# Tuning a nanobody against a Sphingomonas TonB family protein

Let's begin with the starting design, a 124-residue nanobody modelled against a TonB family protein from Sphingomonas, possibly just one domain of it. Every structure and binding effect here was computed, not measured.

Target: MNPSIPSEVRKRGISGTAYLVCRVQRNKHLRNCSVLKETPAGSGFGAAALAASPKFRIYPPEVDGKPSDLAWVIVPIEYHFQE

Starting nanobody: QVQLQESGGGLVQAGGSLRLSCTVSGRLTDSTVLGWFRQAAGKGREFVAAMIWGSGNTYHTDSVKGRFTISKDSAKNTMYLQMNSLKPEDTAVYYCAHISTTFGYLRASNVLNWGQGTQVTVSS

In silico complex, binder last:
Amino acid sequence: MNPSIPSEVRKRGISGTAYLVCRVQRNKHLRNCSVLKETPAGSGFGAAALAASPKFRIYPPEVDGKPSDLAWVIVPIEYHFQE
Amino acid sequence: QVQLQESGGGLVQAGGSLRLSCTVSGRLTDSTVLGWFRQAAGKGREFVAAMIWGSGNTYHTDSVKGRFTISKDSAKNTMYLQMNSLKPEDTAVYYCAHISTTFGYLRASNVLNWGQGTQVTVSS
Repeated sequence: MNPSIPSEVRKRGISGTAYLVCRVQRNKHLRNCSVLKETPAGSGFGAAALAASPKFRIYPPEVDGKPSDLAWVIVPIEYHFQE
Repeated sequence: QVQLQESGGGLVQAGGSLRLSCTVSGRLTDSTVLGWFRQAAGKGREFVAAMIWGSGNTYHTDSVKGRFTISKDSAKNTMYLQMNSLKPEDTAVYYCAHISTTFGYLRASNVLNWGQGTQVTVSS
């Protein structure tokens, strides 16, 4: 299964990406997230992504055709500038 | 573009301890992700533990939680795996790995390059 990249829409500002490392659950929730990096550096997208992480959903890997909650995942969160 | 060299493998009795070392050459940055994988005979390489080089944040698979600790010595560009309370099921070739930071799981298919491996054998 190919995971979908989460994104956030923001008011005026810059676009960028936060990268988190999280434990993915079988119900697609993320737990135990930490910031890997953010672009641009110093943007604050890492902190924003951590705060928003309870709302993100990532498909877990499958074991024997069933979702598993045994995986760590690197997740980019894209921040898009809106008009 | 890092090069990885493991050491510290060997034969140990169940309940014993070993410390593996991974010396890294090439460019390390704060966002570099390094890890340990292991491969038992006839199986694929499975994730054991990883760390983000700069922050020191660590992640490990459930089967080694509480028994294995990943750590580093920044001055020596060396990552360690302290393995305690070893079980025969821990017998494997252990690999140091440079893990991609692209979207994906911490698993062998996301490894950019590997060390040569070091054998750990746990006797009952």

Numbering runs sequentially along each chain, without an antibody scheme.

The nanobody's CDR3 lay along a target strand, Gly104 and Leu106 making backbone hydrogen bonds with the target's Ile74 and Trp72, while Phe103 and Tyr105 packed alongside. CDR1 and CDR2 reached the target's Val21, Ser34, Leu36 and Lys37. From the framework, His60 hydrogen-bonded to the target's Trp72, and Asp62 formed a salt bridge with its Arg23.

Each mutant was made from, and compared with, the best so far, which we'll call the working design.

## 1. p.Thr102Ser/p.Tyr105Arg/p.Leu106Val

In CDR3, Thr102 grazed the target's Ile74. Tyr105 hydrogen-bonded to the backbone of target Tyr59 and packed against Pro60, Pro61 and Val73, while Leu106 covered target Trp72 and Ile74. Predicted binding was much weaker, and no reliable pose emerged. A charged arginine may have suited that nonpolar surface poorly, though the three replacements can't be separated.

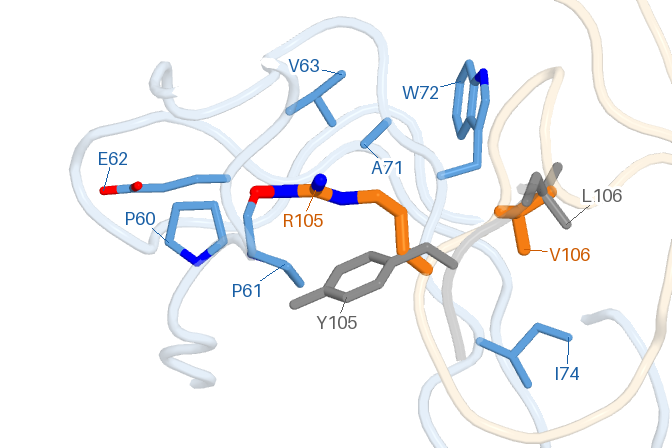
p.Tyr105Arg/p.Leu106Val near target Pro60, Pro61, Trp72 and Ile74, with old side chains gray, new ones orange and target residues blue. Here and below, any dashes link polar atoms that lie close in one sampled model; the text counts only contacts that most of the models share.

## 2. p.Thr102Asn/p.Gly104Ser

Both positions faced the target's Ile74, Thr102 lightly and Gly104 through its backbone bond. Predicted affinity fell sharply. Ser104 kept that bond and Asn102 stayed peripheral, but the binder's Phe103 traded target Pro3, Ser4 and Ile5 for Ile74. Perhaps the loop shifted; the contacts don't say which replacement was responsible.

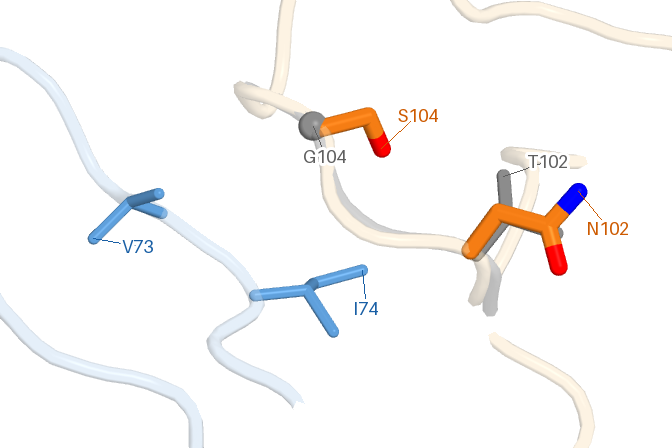
p.Thr102Asn/p.Gly104Ser beside target Val73 and Ile74.

## 3. p.Ser31Ala/p.Tyr59Arg/p.Gly104Leu

Ser31 in CDR1 rested on the target's Lys37. The binder's Tyr59, in CDR2, packed against target Val21 and Trp72 and hydrogen-bonded to Ser34, and Gly104 paired with target Ile74. The combination was computed to be highly unfavorable. With no trustworthy pose, we can only suspect the lost aromatic ring or crowding by leucine.

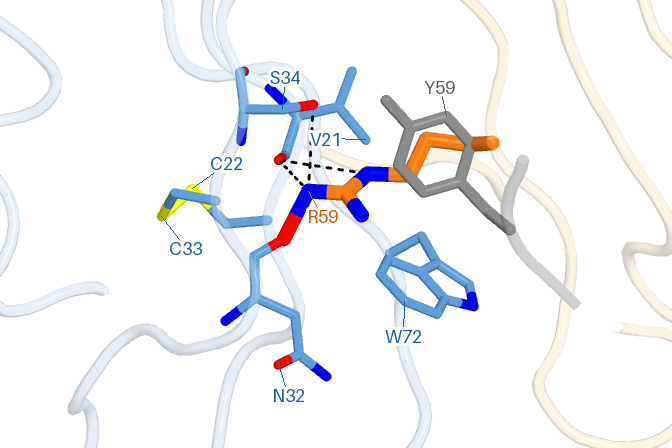
p.Tyr59Arg among target Val21, Ser34 and Trp72.

## 4. p.Phe103Leu

Phe103 in CDR3 nestled among the target's Pro3, Ser4, Ile5, Ile58, Val75 and Pro76. This single replacement was predicted to impair binding severely. Leucine reached only Pro3, Ile5 and Pro76. So being hydrophobic apparently wasn't enough: the site seemed to need the breadth of a ring.

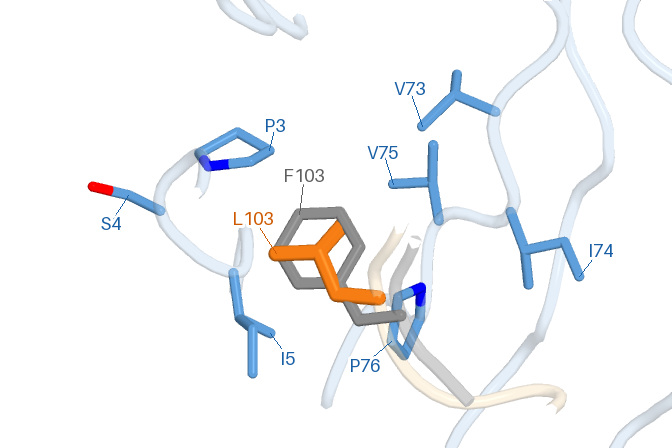
p.Phe103Leu with target Pro3, Ile5, Val75 and Pro76.

## 5. p.Gly104Ser/p.Leu106Phe/p.Arg107Ile

Gly104 and Leu106 supplied CDR3's backbone pairing, with Leu106 also packing against target Trp72 and Ile74. Arg107 hardly met target Pro61. Predicted binding was stronger, and this mutant became the working design.

Both backbone bonds survived. Phe106 extended to target Val21, and Ile107 settled against Pro61. The binder's Phe47 now met target Trp72, and its Thr101 gained Ile74 but lost a hydrogen bond to Lys37, while Phe103 left Ser4. Fuller nonpolar packing plausibly helped, though no single replacement can claim the credit. Notice that Ser104 also appeared in mutant 2, so its context evidently mattered.

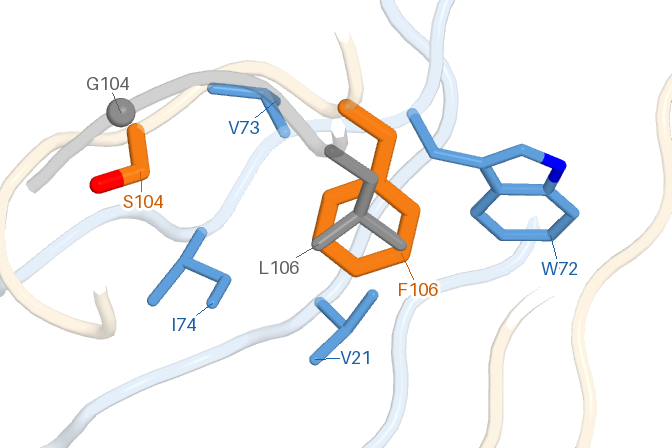
p.Gly104Ser/p.Leu106Phe against target Val21, Trp72, Val73 and Ile74.

## 6. p.Phe103Ile/p.Tyr105Ala/p.Phe106Thr

Phe103 now packed against target Ile58, Val73, Val75 and Pro76. Tyr105 lay along the target loop around Pro61, and Phe106 covered target Val21, Trp72 and Ile74. Predicted affinity fell steeply, and the model found no convincing pose. Removing three rings at once probably stripped away too much packing.

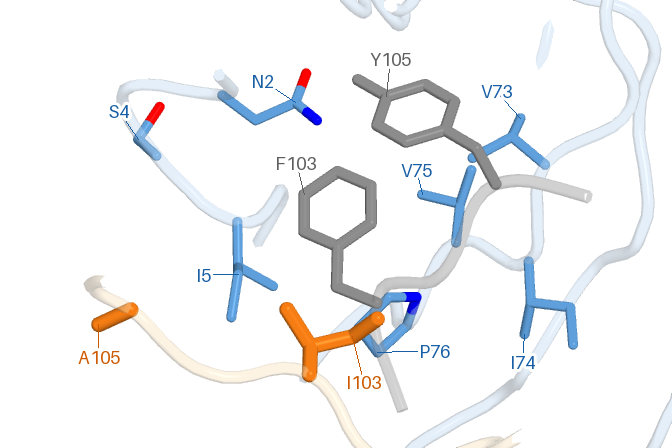
p.Phe103Ile/p.Tyr105Ala, overlaid on the earlier pose, near target Val73, Val75 and Pro76.

## 7. p.Phe103Met/p.Ile107Ser

Phe103 sat between the target's Ile58 and its strand, and Ile107 leaned on target Pro61. This pair was computed to be strongly unfavorable. Met103 touched only target Pro3 and Pro76, and Ser107 made no lasting contact. Flexible methionine and small, polar serine each seemed to leave nonpolar surface uncovered.

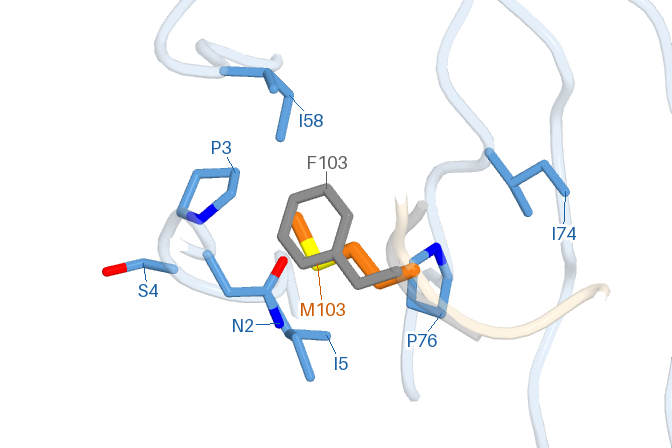
p.Phe103Met with target Pro3, Ile58 and Pro76.

## 8. p.Val33Phe/p.Asn57Lys

Val33 in CDR1 brushed target Leu36 and Ile74, and Asn57 in CDR2 skimmed target Ser34. Predicted binding was weaker. Yet both new side chains packed against those same partners, while the binder's Thr101 exchanged its Ile74 contact for a hydrogen bond to target Lys37. The contacts don't explain the decline.

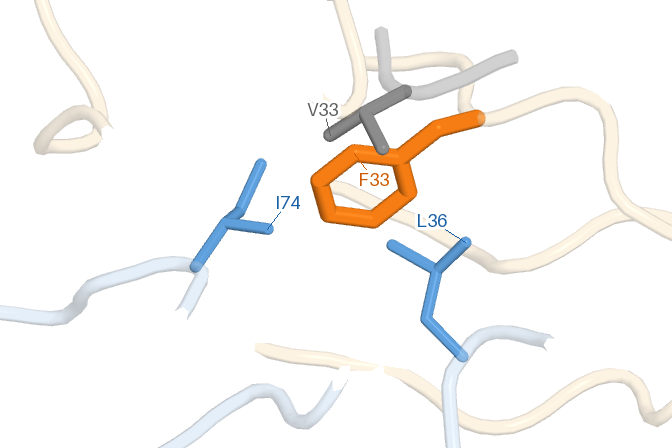
p.Val33Phe beside target Leu36 and Ile74.

## 9. p.Ser100Val/p.Phe103Gln

Ser100 in CDR3 only grazed target Ile74, whereas Phe103 spanned the target patch from Ile58 to Pro76. The replacements were predicted to impair binding greatly. Val100 remained marginal and Gln103 retained only Pro76, although the binder's Tyr105 picked up Ile58. A polar amide was probably a poor substitute for the ring.

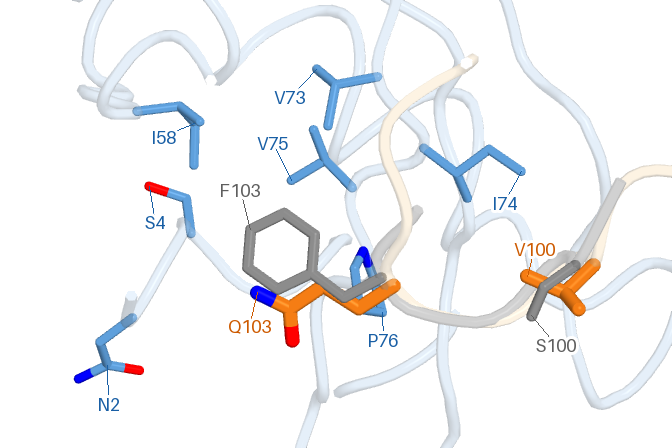
p.Ser100Val/p.Phe103Gln near target Ile58, Ile74, Val75 and Pro76.

## 10. p.Tyr59Leu/p.Thr101Gln/p.Phe106Ser

The binder's Tyr59 and Phe106 both pressed on target Val21 and Trp72, with Tyr59 also bonding to Ser34. Thr101 packed against target Leu36 and Ile74. Predicted affinity fell a long way, leaving no dependable pose. Losing both rings from one hydrophobic patch is a plausible cause, but Gln101 may have contributed.

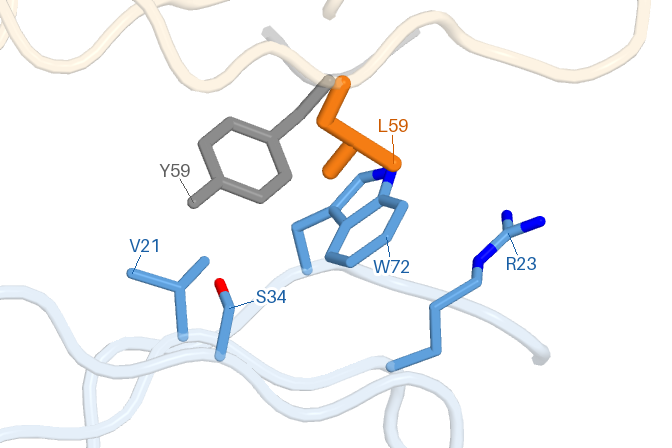
p.Tyr59Leu, overlaid on the earlier pose, by target Val21, Ser34 and Trp72.

## 11. p.Tyr105Glu/p.Phe106Lys

Tyr105 held the target's Tyr59 backbone, Pro60, Pro61 and Val73, while Phe106 lay over its Val21, Trp72 and Ile74. Predicted binding was far weaker, with no credible placement. Burying charges against these largely nonpolar surfaces would likely cost hydration with little in return.

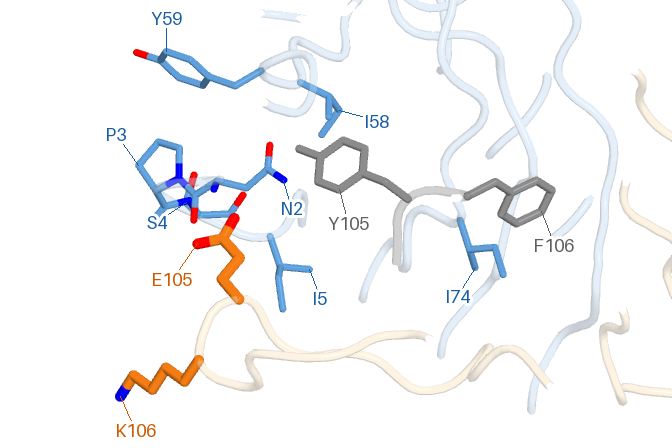
p.Tyr105Glu/p.Phe106Lys, overlaid on the earlier pose, with target Ile58, Tyr59 and Ile74.

## 12. p.Ile52Tyr

Ile52 in CDR2 packed against the target's Leu36. The replacement was computed to be favorable and joined the working design.

Tyr52 kept Leu36 and reached target Lys37 as well, perhaps because a long, flat ring can lie against lysine's hydrocarbon stem. Elsewhere, the binder's Tyr59 lost its bond to target Ser34, Thr101 left target Leu36, and Tyr105 swapped target Pro60 for Ile58. Those lost contacts were apparently expendable.

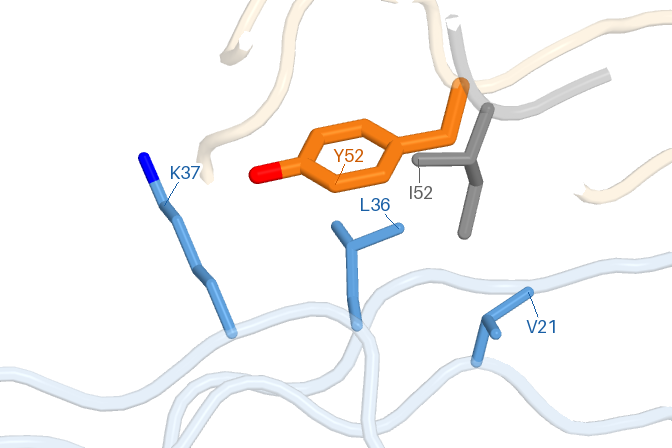
p.Ile52Tyr alongside target Val21, Leu36 and Lys37.

## 13. p.Phe106Met

In this working design, Phe106 packed against target Trp72 and Ile74 and shared a backbone bond with Trp72. Predicted affinity fell markedly. Met106 preserved all of those contacts, and the binder's Ser31 even gained a hydrogen bond to target Lys37. The contacts offer no explanation, though a rigid ring may fit more snugly than a flexible chain.

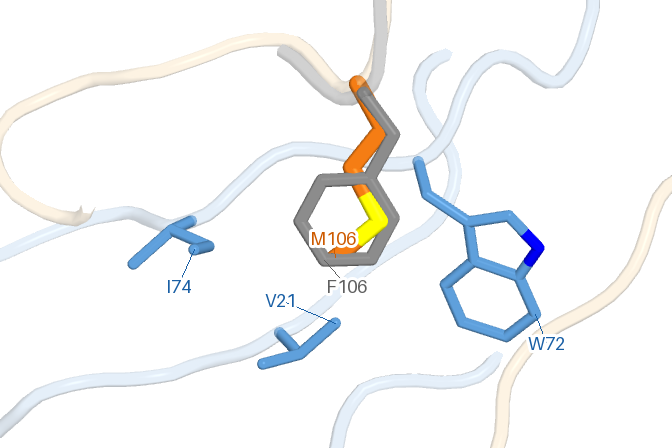
p.Phe106Met facing target Val21, Trp72 and Ile74.

## 14. p.Ser100Asp

Ser100 had only glancing contact with target Ile74. Predicted binding was essentially unchanged, and the working design kept its serine. Asp100 was just as peripheral, which probably let it carry a charge without penalty.

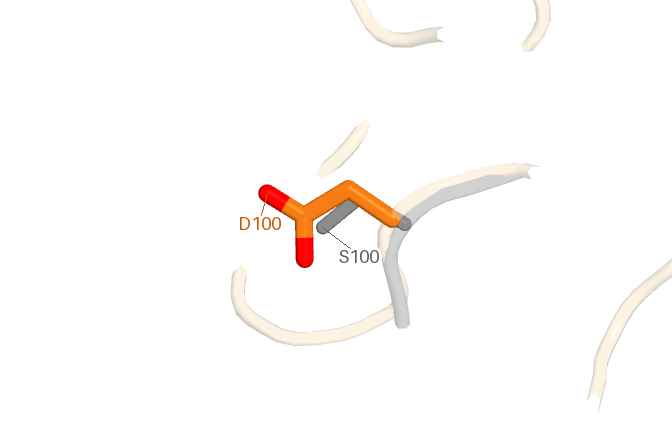
p.Ser100Asp, with no target residue near enough to be drawn.

## 15. p.Tyr52Leu/p.Phe103Lys

Tyr52 covered target Leu36 and Lys37, and Phe103 occupied the target's Ile58, Val73, Val75 and Pro76. Together, the replacements were predicted to impair binding heavily.

Leu52 held only Leu36, and Lys103 left its patch, merely brushing target Ile74. The binder's Tyr105 and Ile107 lost target Ile58 and Pro61, respectively, while His60 gained a bond to target Arg23 and Thr101 regained Leu36. The lysine may have unseated CDR3, compounding the loss of the tyrosine.

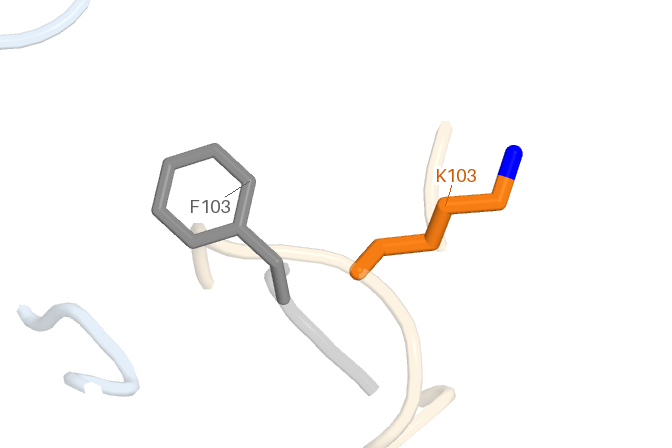
p.Phe103Lys, with the old binder overlaid on the new pose and no target residue near enough to be drawn.

## 16. p.Ser100Pro/p.Thr102Ile

Both CDR3 residues skirted target Ile74, and Thr102 also grazed Pro76. Predicted affinity rose, and both replacements were kept.

The new side chains stayed just as marginal. The binder's Ser31 gained a hydrogen bond to target Lys37, and Phe103 lost target Val75. These contacts hardly account for the gain; proline and branched isoleucine may have steadied the loop.

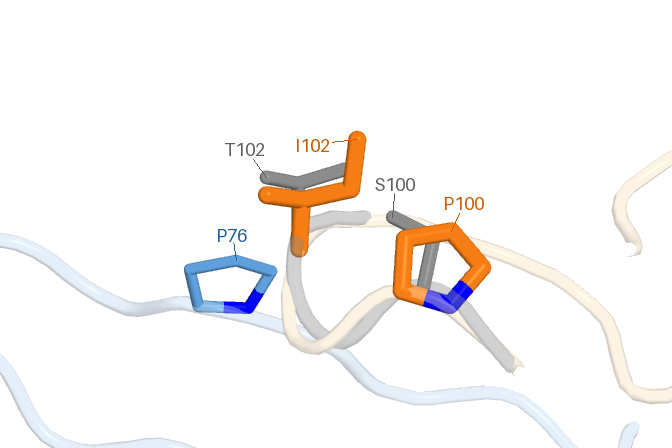
p.Ser100Pro/p.Thr102Ile near target Pro76.

## What the predictions favor

Mutant 16 was the best design overall, with a confidently modelled interface and much stronger predicted binding than the start. It carried p.Ile52Tyr/p.Ser100Pro/p.Thr102Ile/p.Gly104Ser/p.Leu106Phe/p.Arg107Ile.

Final nanobody: QVQLQESGGGLVQAGGSLRLSCTVSGRLTDSTVLGWFRQAAGKGREFVAAMYWGSGNTYHTDSVKGRFTISKDSAKNTMYLQMNSLKPEDTAVYYCAHIPTIFSYFIASNVLNWGQGTQVTVSS

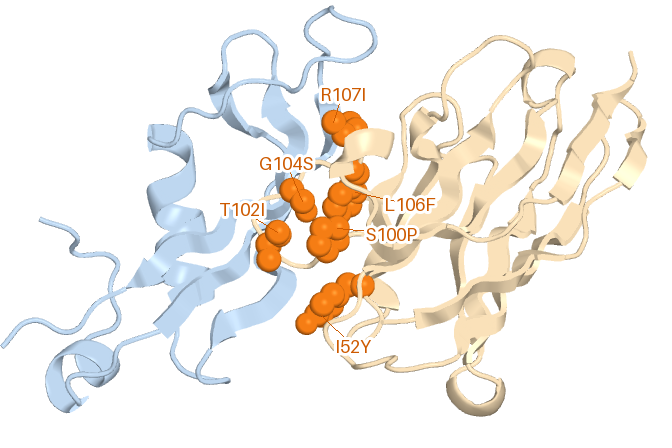
The final complex, with the target pale blue, the binder pale orange and side chains that differ from the start as orange spheres.

So what does this target want? The predictions favor a CDR3 whose backbone pairs with the target's Trp72 and Ile74, with a small residue at 104 and rings on either side. Phe103 covers target Ile58, Val73 and Pro76; Tyr105 packs against target Val24, Ile58, Pro61 and Val73 and bonds to the loop backbone; and Phe106 covers target Val21, Trp72 and Ile74. Single replacements support phenylalanine at 103 and 106, whereas the case for Tyr105, and for nonpolar Ile107 against target Pro61, rests on combined changes.

Around that core, the models favor the binder's Tyr52 over target Leu36 and Lys37, and its Tyr59 over target Val21 and Trp72. The final design also kept framework Phe47 and His60 at target Trp72, and Asp62 paired with target Arg23, though none was varied. Peripheral positions 100 and 102 did best as proline and isoleucine together.

The changes to avoid, by these predictions, are shrinking the core rings or trading them for flexible, polar or charged side chains. And added contacts alone were no guarantee of stronger predicted binding.